User: The target is an SHSP domain-containing protein from Bacillaceae.

Target sequence: MNGKDENAPFDSKLIENWFEQFFLDPLTTYLDETVFRIDLFETENEFIVEALLPSCQKENIHVAVNGQELSIKVKDHKKNHPHSHNYKIRTVTFPMSIDELKIDTRFEHDILEIKLYKKDK

Starting binder: RLPFPVRGELSRDPEEAAAVPQPSLTRERVEGSVLFTLRVRVEGDLFYRLRAEVPADPEREALARRWFESAAERFERFLGYLRR

Modelled complex:
Amino acid sequence: MNGKDENAPFDSKLIENWFEQFFLDPLTTYLDETVFRIDLFETENEFIVEALLPSCQKENIHVAVNGQELSIKVKDHKKNHPHSHNYKIRTVTFPMSIDELKIDTRFEHDILEIKLYKKDK
Amino acid sequence: RLPFPVRGELSRDPEEAAAVPQPSLTRERVEGSVLFTLRVRVEGDLFYRLRAEVPADPEREALARRWFESAAERFERFLGYLRR
Repeated sequence: MNGKDENAPFDSKLIENWFEQFFLDPLTTYLDETVFRIDLFETENEFIVEALLPSCQKENIHVAVNGQELSIKVKDHKKNHPHSHNYKIRTVTFPMSIDELKIDTRFEHDILEIKLYKKDK
Repeated sequence: RLPFPVRGELSRDPEEAAAVPQPSLTRERVEGSVLFTLRVRVEGDLFYRLRAEVPADPEREALARRWFESAAERFERFLGYLRR
């Protein structure tokens, strides 16, 4: 990233698509408030999904990929109910199959970061 | 689902590049409404602006303010990835 090139270091449509397709989607706002917040970002080489999971242990987070869908399942952590099977889930649907993409996950400071690396063309 | 339409645009503004702390949320009262403008510096003189005209009503103004504050935070996270 450098100010010497008047063109941005990225395709400006990435910002426009984020605004129109994800951030303005009213279902996203509802689910963020009722389940847990996620954000979907796209750069030239990556898709990034962030999930905000306060007071969550890494062992209770399960990330799965199936076809075009990425799912994040979080087991409800209630110490007084050790046999509880309550959990929350969010699903992100991509315009293509993501089964073969390289995936990198990190959970730090209450944020689950999932990167899916786009294929070279 | 939002009670007010929001418009966004990406533009270059060399005069503004030097002047204003970012992100910047401003409000301007216009007859019967409040115009919210959120400006976020993308890089150098390149800015993204989000604008909404919201009825001058305490409840709707509060909703708009919360929405724009959330938008600013999320946009800054996105910019963090774009700059990498």

All structures and binding outcomes here are computed by a model that judges predicted interfaces, not measured.

What does changing the binder's F to L at position 78 do?

Model: The design ranks far lower, so the start remains the incumbent. F78, in the binder's second helix, lies against target L14, I15, W18 and F41. Leucine loses L14, suggesting it is too small to fill this hydrophobic patch.

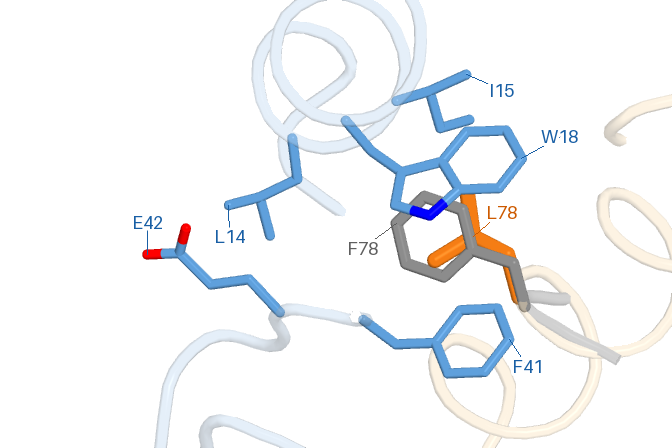
F to L at position 78, old side chain gray and new orange, with target L14, I15, W18 and F41 in blue. In every panel, a dashed line is a polar contact in that particular model; some don't hold up in repeat predictions, and the text doesn't count them.

User: And R to E at position 74?

Model: Predicted binding is far worse. On the same helix, R74 forms salt bridges with target D32 and D39. Glutamate probably repels both, though the model cannot place this design reliably.

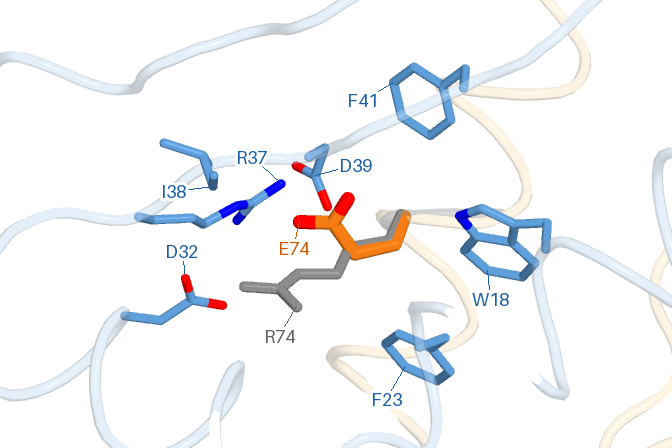
R to E at position 74, overlaid on the earlier pose, near target D32 and D39.

User: What about A to T at position 71?

Model: It ranks about level and is not kept. The helical alanine touches target F23, whereas threonine only grazes target W18.

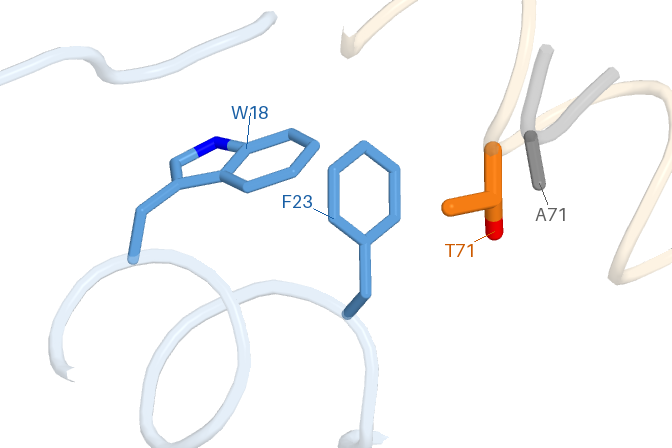
A to T at position 71, with target W18 and F23.

User: E to A at position 43, with F to L at position 78?

Model: The pair comes out far behind. Position 43, in the third strand, still touches target P9, while leucine again loses target L14. The leucine was similarly costly alone, so it could account for the drop.

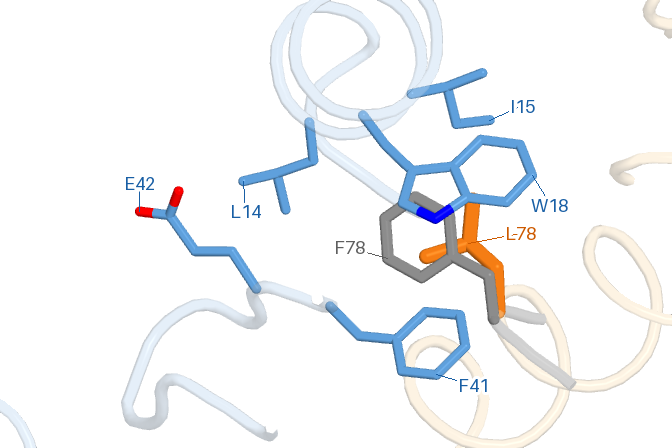
F to L at position 78, beside target L14, W18 and F41.

User: Y to L at position 48, plus L to V at position 82?

Model: By the model, this is far less likely to bind. Strand residue Y48 touches target I15, and helical L82 meets target F10, I15 and T43. Smaller side chains may loosen that packing, but no dependable pose emerges, and neither change is isolated.

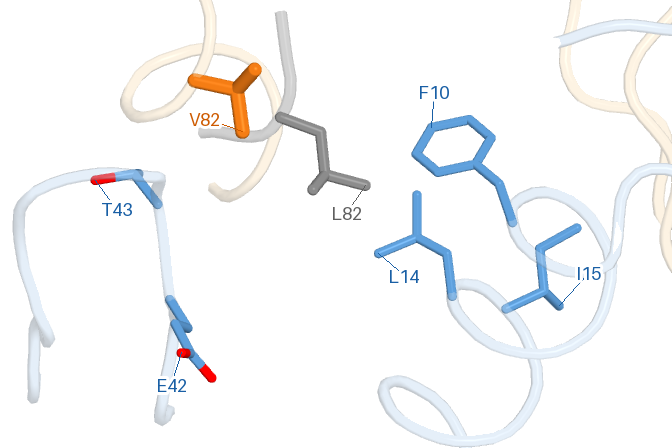
L to V at position 82, near target F10, I15 and T43.

User: S to Y at position 11, with W to Q at position 67?

Model: This ranks higher and becomes the incumbent. Position 11, in the first strand, has no stable target contact either way. In the helix, W67 touches target F19, F23 and L24, while glutamine keeps only F23. Binder V6 and L50 now reach target F23, and binder Y48 reaches target E16. The interface may settle better, but neither change can be credited alone.

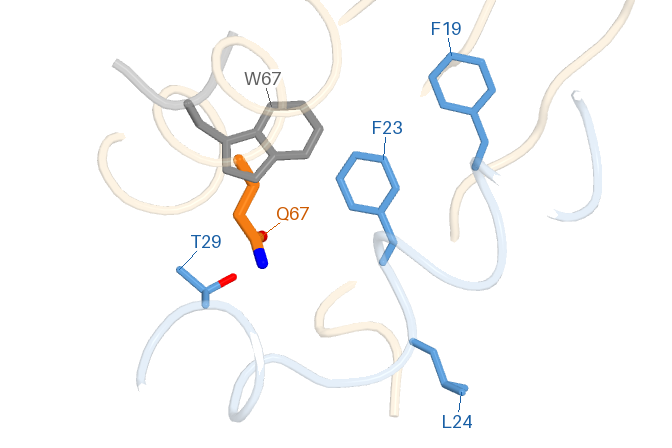
W to Q at position 67, with target F19, F23 and L24.

User: R to P at position 41?

Model: The prediction hardly moves, and the incumbent stays. Neither residue at this third-strand position consistently reaches the target.

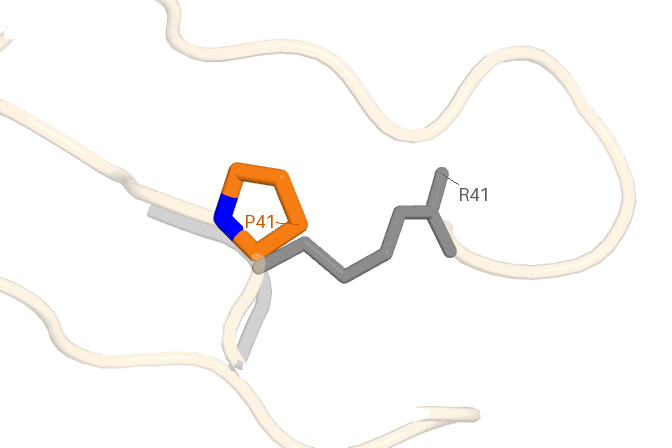
R to P at position 41, with no target residue close enough to draw.

User: F to D at position 75?

Model: It is predicted to bind far worse. Helical F75 rests against target I15, W18 and F19. The new pose is uncertain, but burying a charge among those hydrophobic residues would probably be costly.

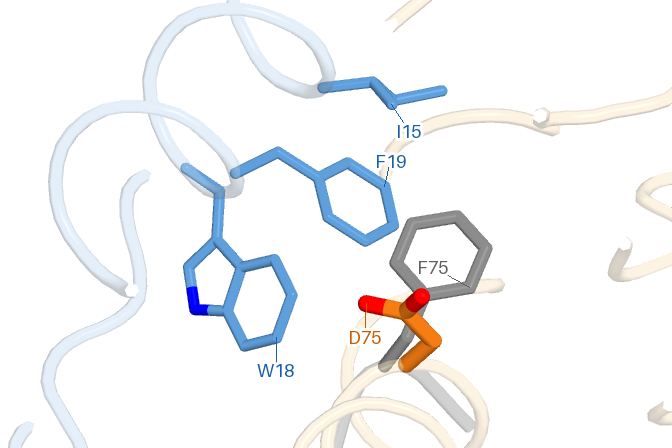
F to D at position 75, overlaid on the earlier pose, near target I15, W18 and F19.

User: How does R to Y at position 74 fare?

Model: It ranks lower. Tyrosine touches target D39, L40 and F41 and hydrogen bonds to the L40 backbone. That apparently cannot replace arginine's salt bridges and its packing against target W18 and F22.

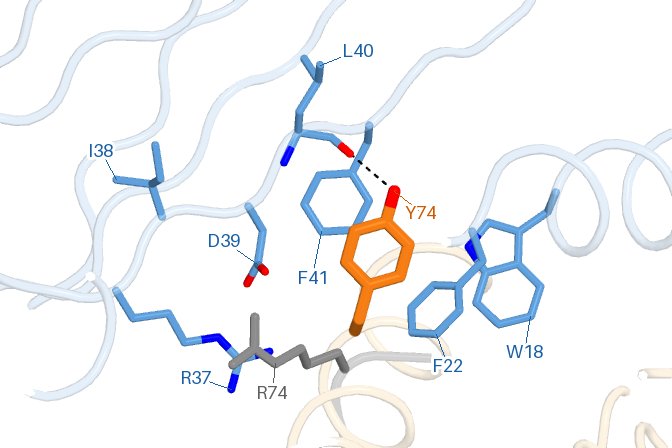
R to Y at position 74, with target D39, L40 and F41.

User: And F to A at position 75?

Model: That falls far behind in the prediction. Alanine gives up the contacts with target I15, W18 and F19. Since it adds no charge, losing the large hydrophobic ring seems damaging in itself.

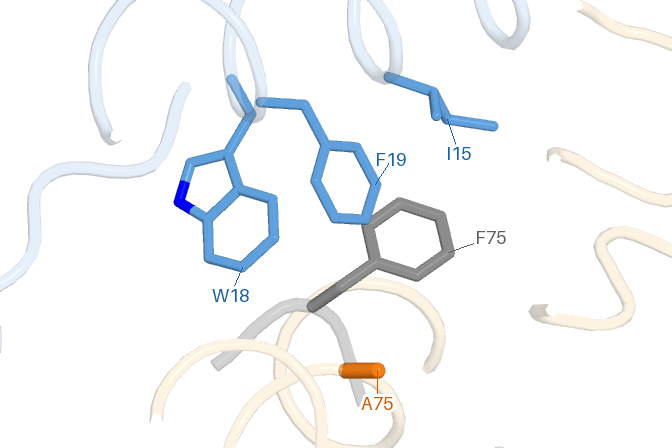
F to A at position 75, facing target I15, W18 and F19.

User: F to I at position 68, with F to W at position 78?

Model: The design ranks far lower. Helix position 68 still touches target F23. Tryptophan keeps target L14, W18 and F41 and hydrogen bonds to the target's E42 backbone. Elsewhere, contacts with target D5, A8 and P9 disappear. The bigger ring may shift the binder, but either change could be responsible.

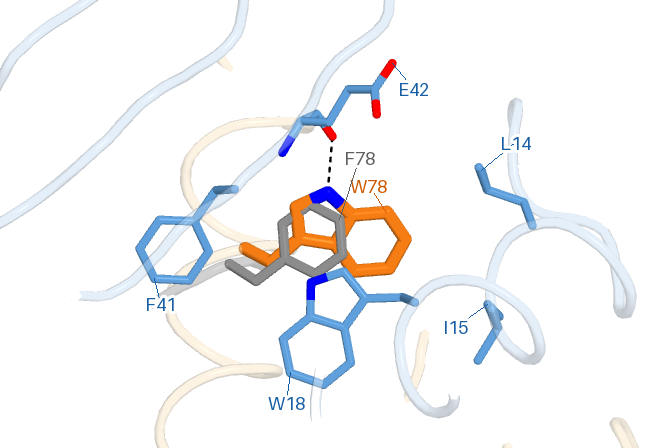
F to W at position 78, among target L14, W18, F41 and E42.

User: L to W at position 10?

Model: Predicted binding is far better, making this the incumbent. Leucine, in the first strand, only brushes target S12. Tryptophan spreads across target M1, S12, I15 and E16 and hydrogen bonds to E16. Its broad ring and NH donor appear to suit this partly polar surface.

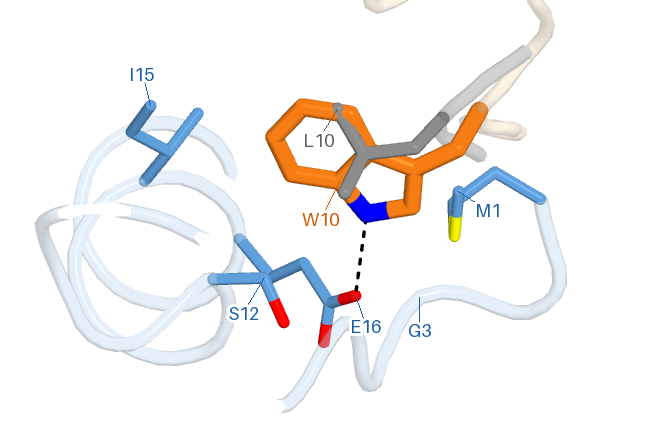
L to W at position 10, with target M1, S12, I15 and E16.

User: L to P at position 2, with W to L at position 10?

Model: This comes out behind. At position 10, leucine keeps only target S12. Loop residue L2 has a backbone hydrogen bond with target F23, while proline, which lacks a backbone NH, just touches target L24. Both losses may contribute.

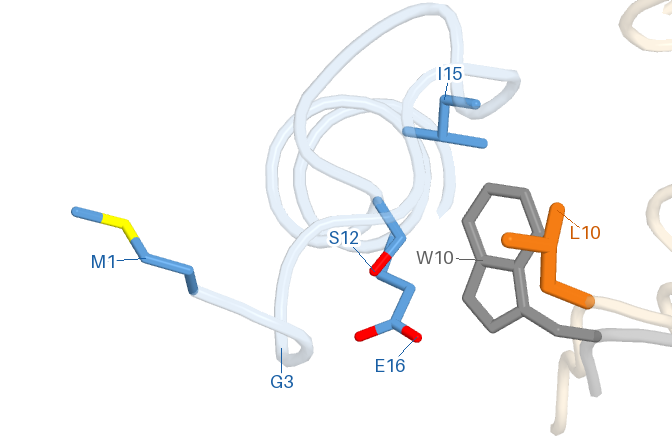
W to L at position 10, near target S12, I15 and E16.

User: Y to W at both positions 11 and 48?

Model: The model finds binding less likely. Position 11 loses a faint contact with target M1, while position 48 keeps target I15, E16 and F19. Binder V40 and E43 lose target F19 and P9 respectively, but the contacts offer no clear cause.

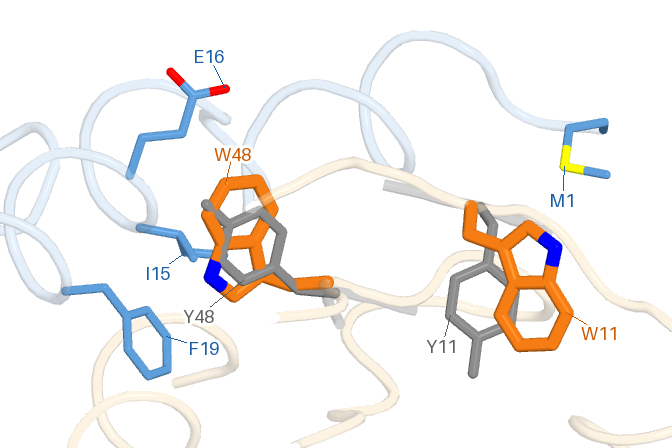
Y to W at positions 11 and 48, with target M1, I15, E16 and F19.

User: What does R to Y at position 74 do on this incumbent?

Model: Here it ranks far lower. No trustworthy pose is found, but tyrosine cannot form arginine's salt bridges with target D32 and D39, which is a likely reason.

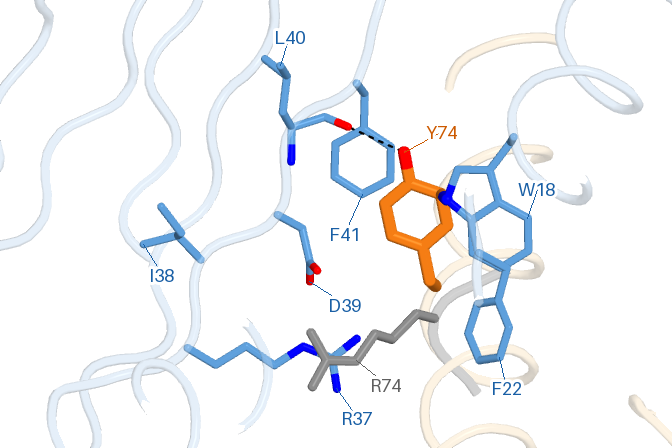
R to Y at position 74, near target W18, F22 and D39.

User: R to Y at position 1?

Model: It comes out ahead and is carried forward. At the binder's tip, arginine contacts only target L24. Tyrosine lies along target L24, D25, P26 and T29, and its backbone hydrogen bonds to target F22 and T29 instead of L24. This probably anchors the terminal loop better.

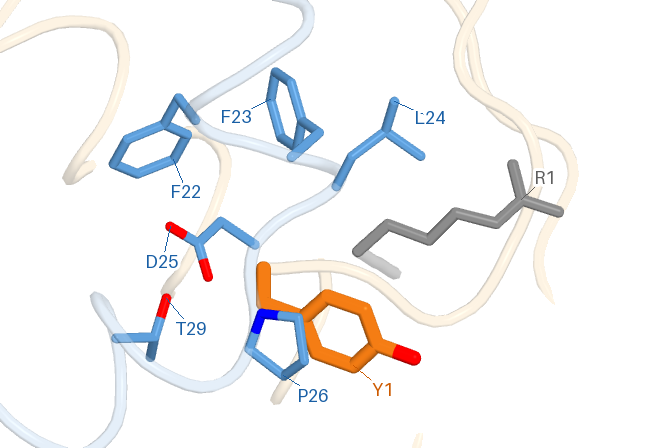
R to Y at position 1, the old binder overlaid on the new pose, with target F22, L24, P26 and T29.

User: E to Y at position 9, with R to H at position 74?

Model: Together they are predicted to bind far worse. Strand position 9 makes no lasting contact either way. Histidine hydrogen bonds to target D39 but loses the salt bridges, and binder E73 loses its own with target R37. Position 74 is the likelier cause, though it is not isolated here.

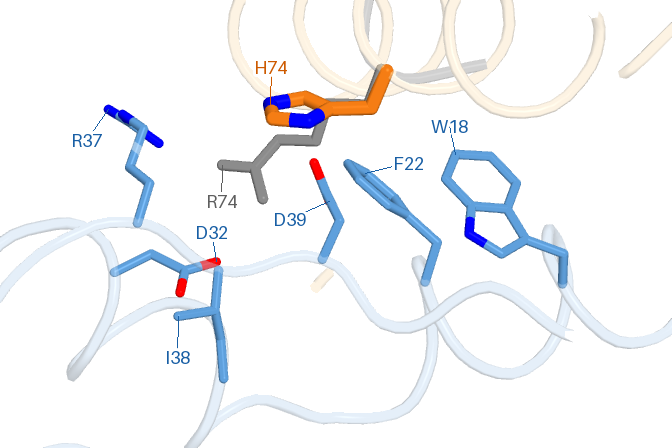
R to H at position 74, with target D32, R37 and D39.

User: V to Y at position 6?

Model: The ranking is essentially unchanged, so valine stays. Both residues touch target F23 from a loop, and the ring seems to add little.

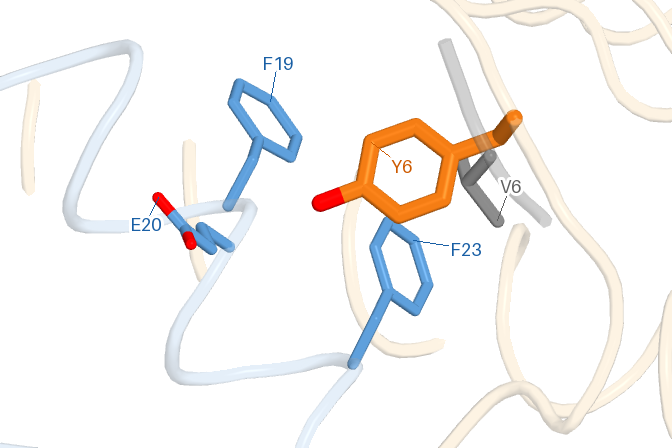
V to Y at position 6, near target F19 and F23.

User: R to K at position 77?

Model: It ranks lower. Lysine keeps this helix position's packing on target F41 and its salt bridge with target E50, so local contacts do not explain the drop. Farther away, binder Y1 loses its backbone hydrogen bonds, which may matter.

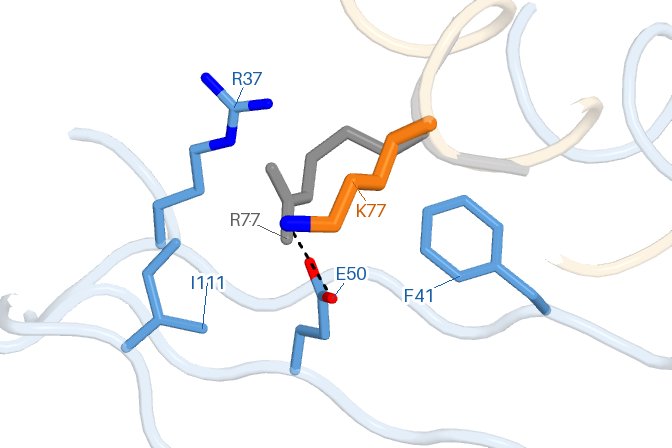
R to K at position 77, beside target F41 and E50.

User: Which design is best overall?

Model: The incumbent, which ranks far above the start. It carries R to Y at position 1, L to W at position 10, S to Y at position 11 and W to Q at position 67.

Final binder: YLPFPVRGEWYRDPEEAAAVPQPSLTRERVEGSVLFTLRVRVEGDLFYRLRAEVPADPEREALARRQFESAAERFERFLGYLRR

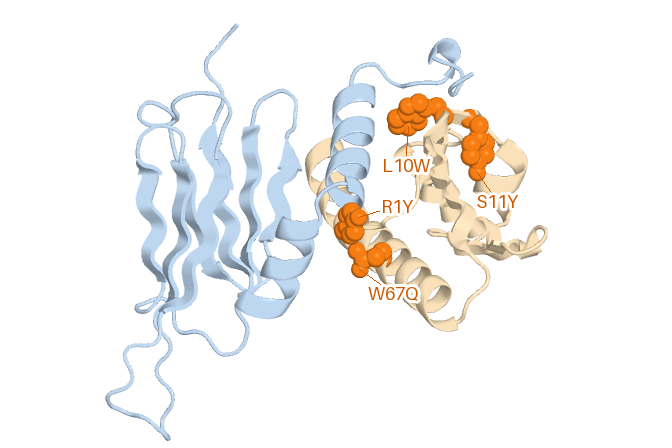
The final complex, target pale blue and binder pale orange, with changed side chains as orange spheres.

User: What does this target want from a binder?

Model: The predictions favor a helix presenting F75 and F78 to the hydrophobic surface around target I15 and W18. Beside them, they favor arginine at 74, pairing with target D32 and D39, and arginine over lysine at 77, by target E50. Binder Y81 and L82 extend this face, though neither is tested alone.

Beyond the helix, they favor tryptophan at 10, reaching target I15 and E16, and tyrosine at 1, along target L24 to T29. Binder Y11 and Q67 are supported only as a pair.

For predicted binding, avoid a small or acidic residue at 75, leucine at 78 and replacing the arginine at 74. Extra bulk is no general remedy: it appears to help where a ring reaches new target surface, as at 1 and 10, and does little at 6.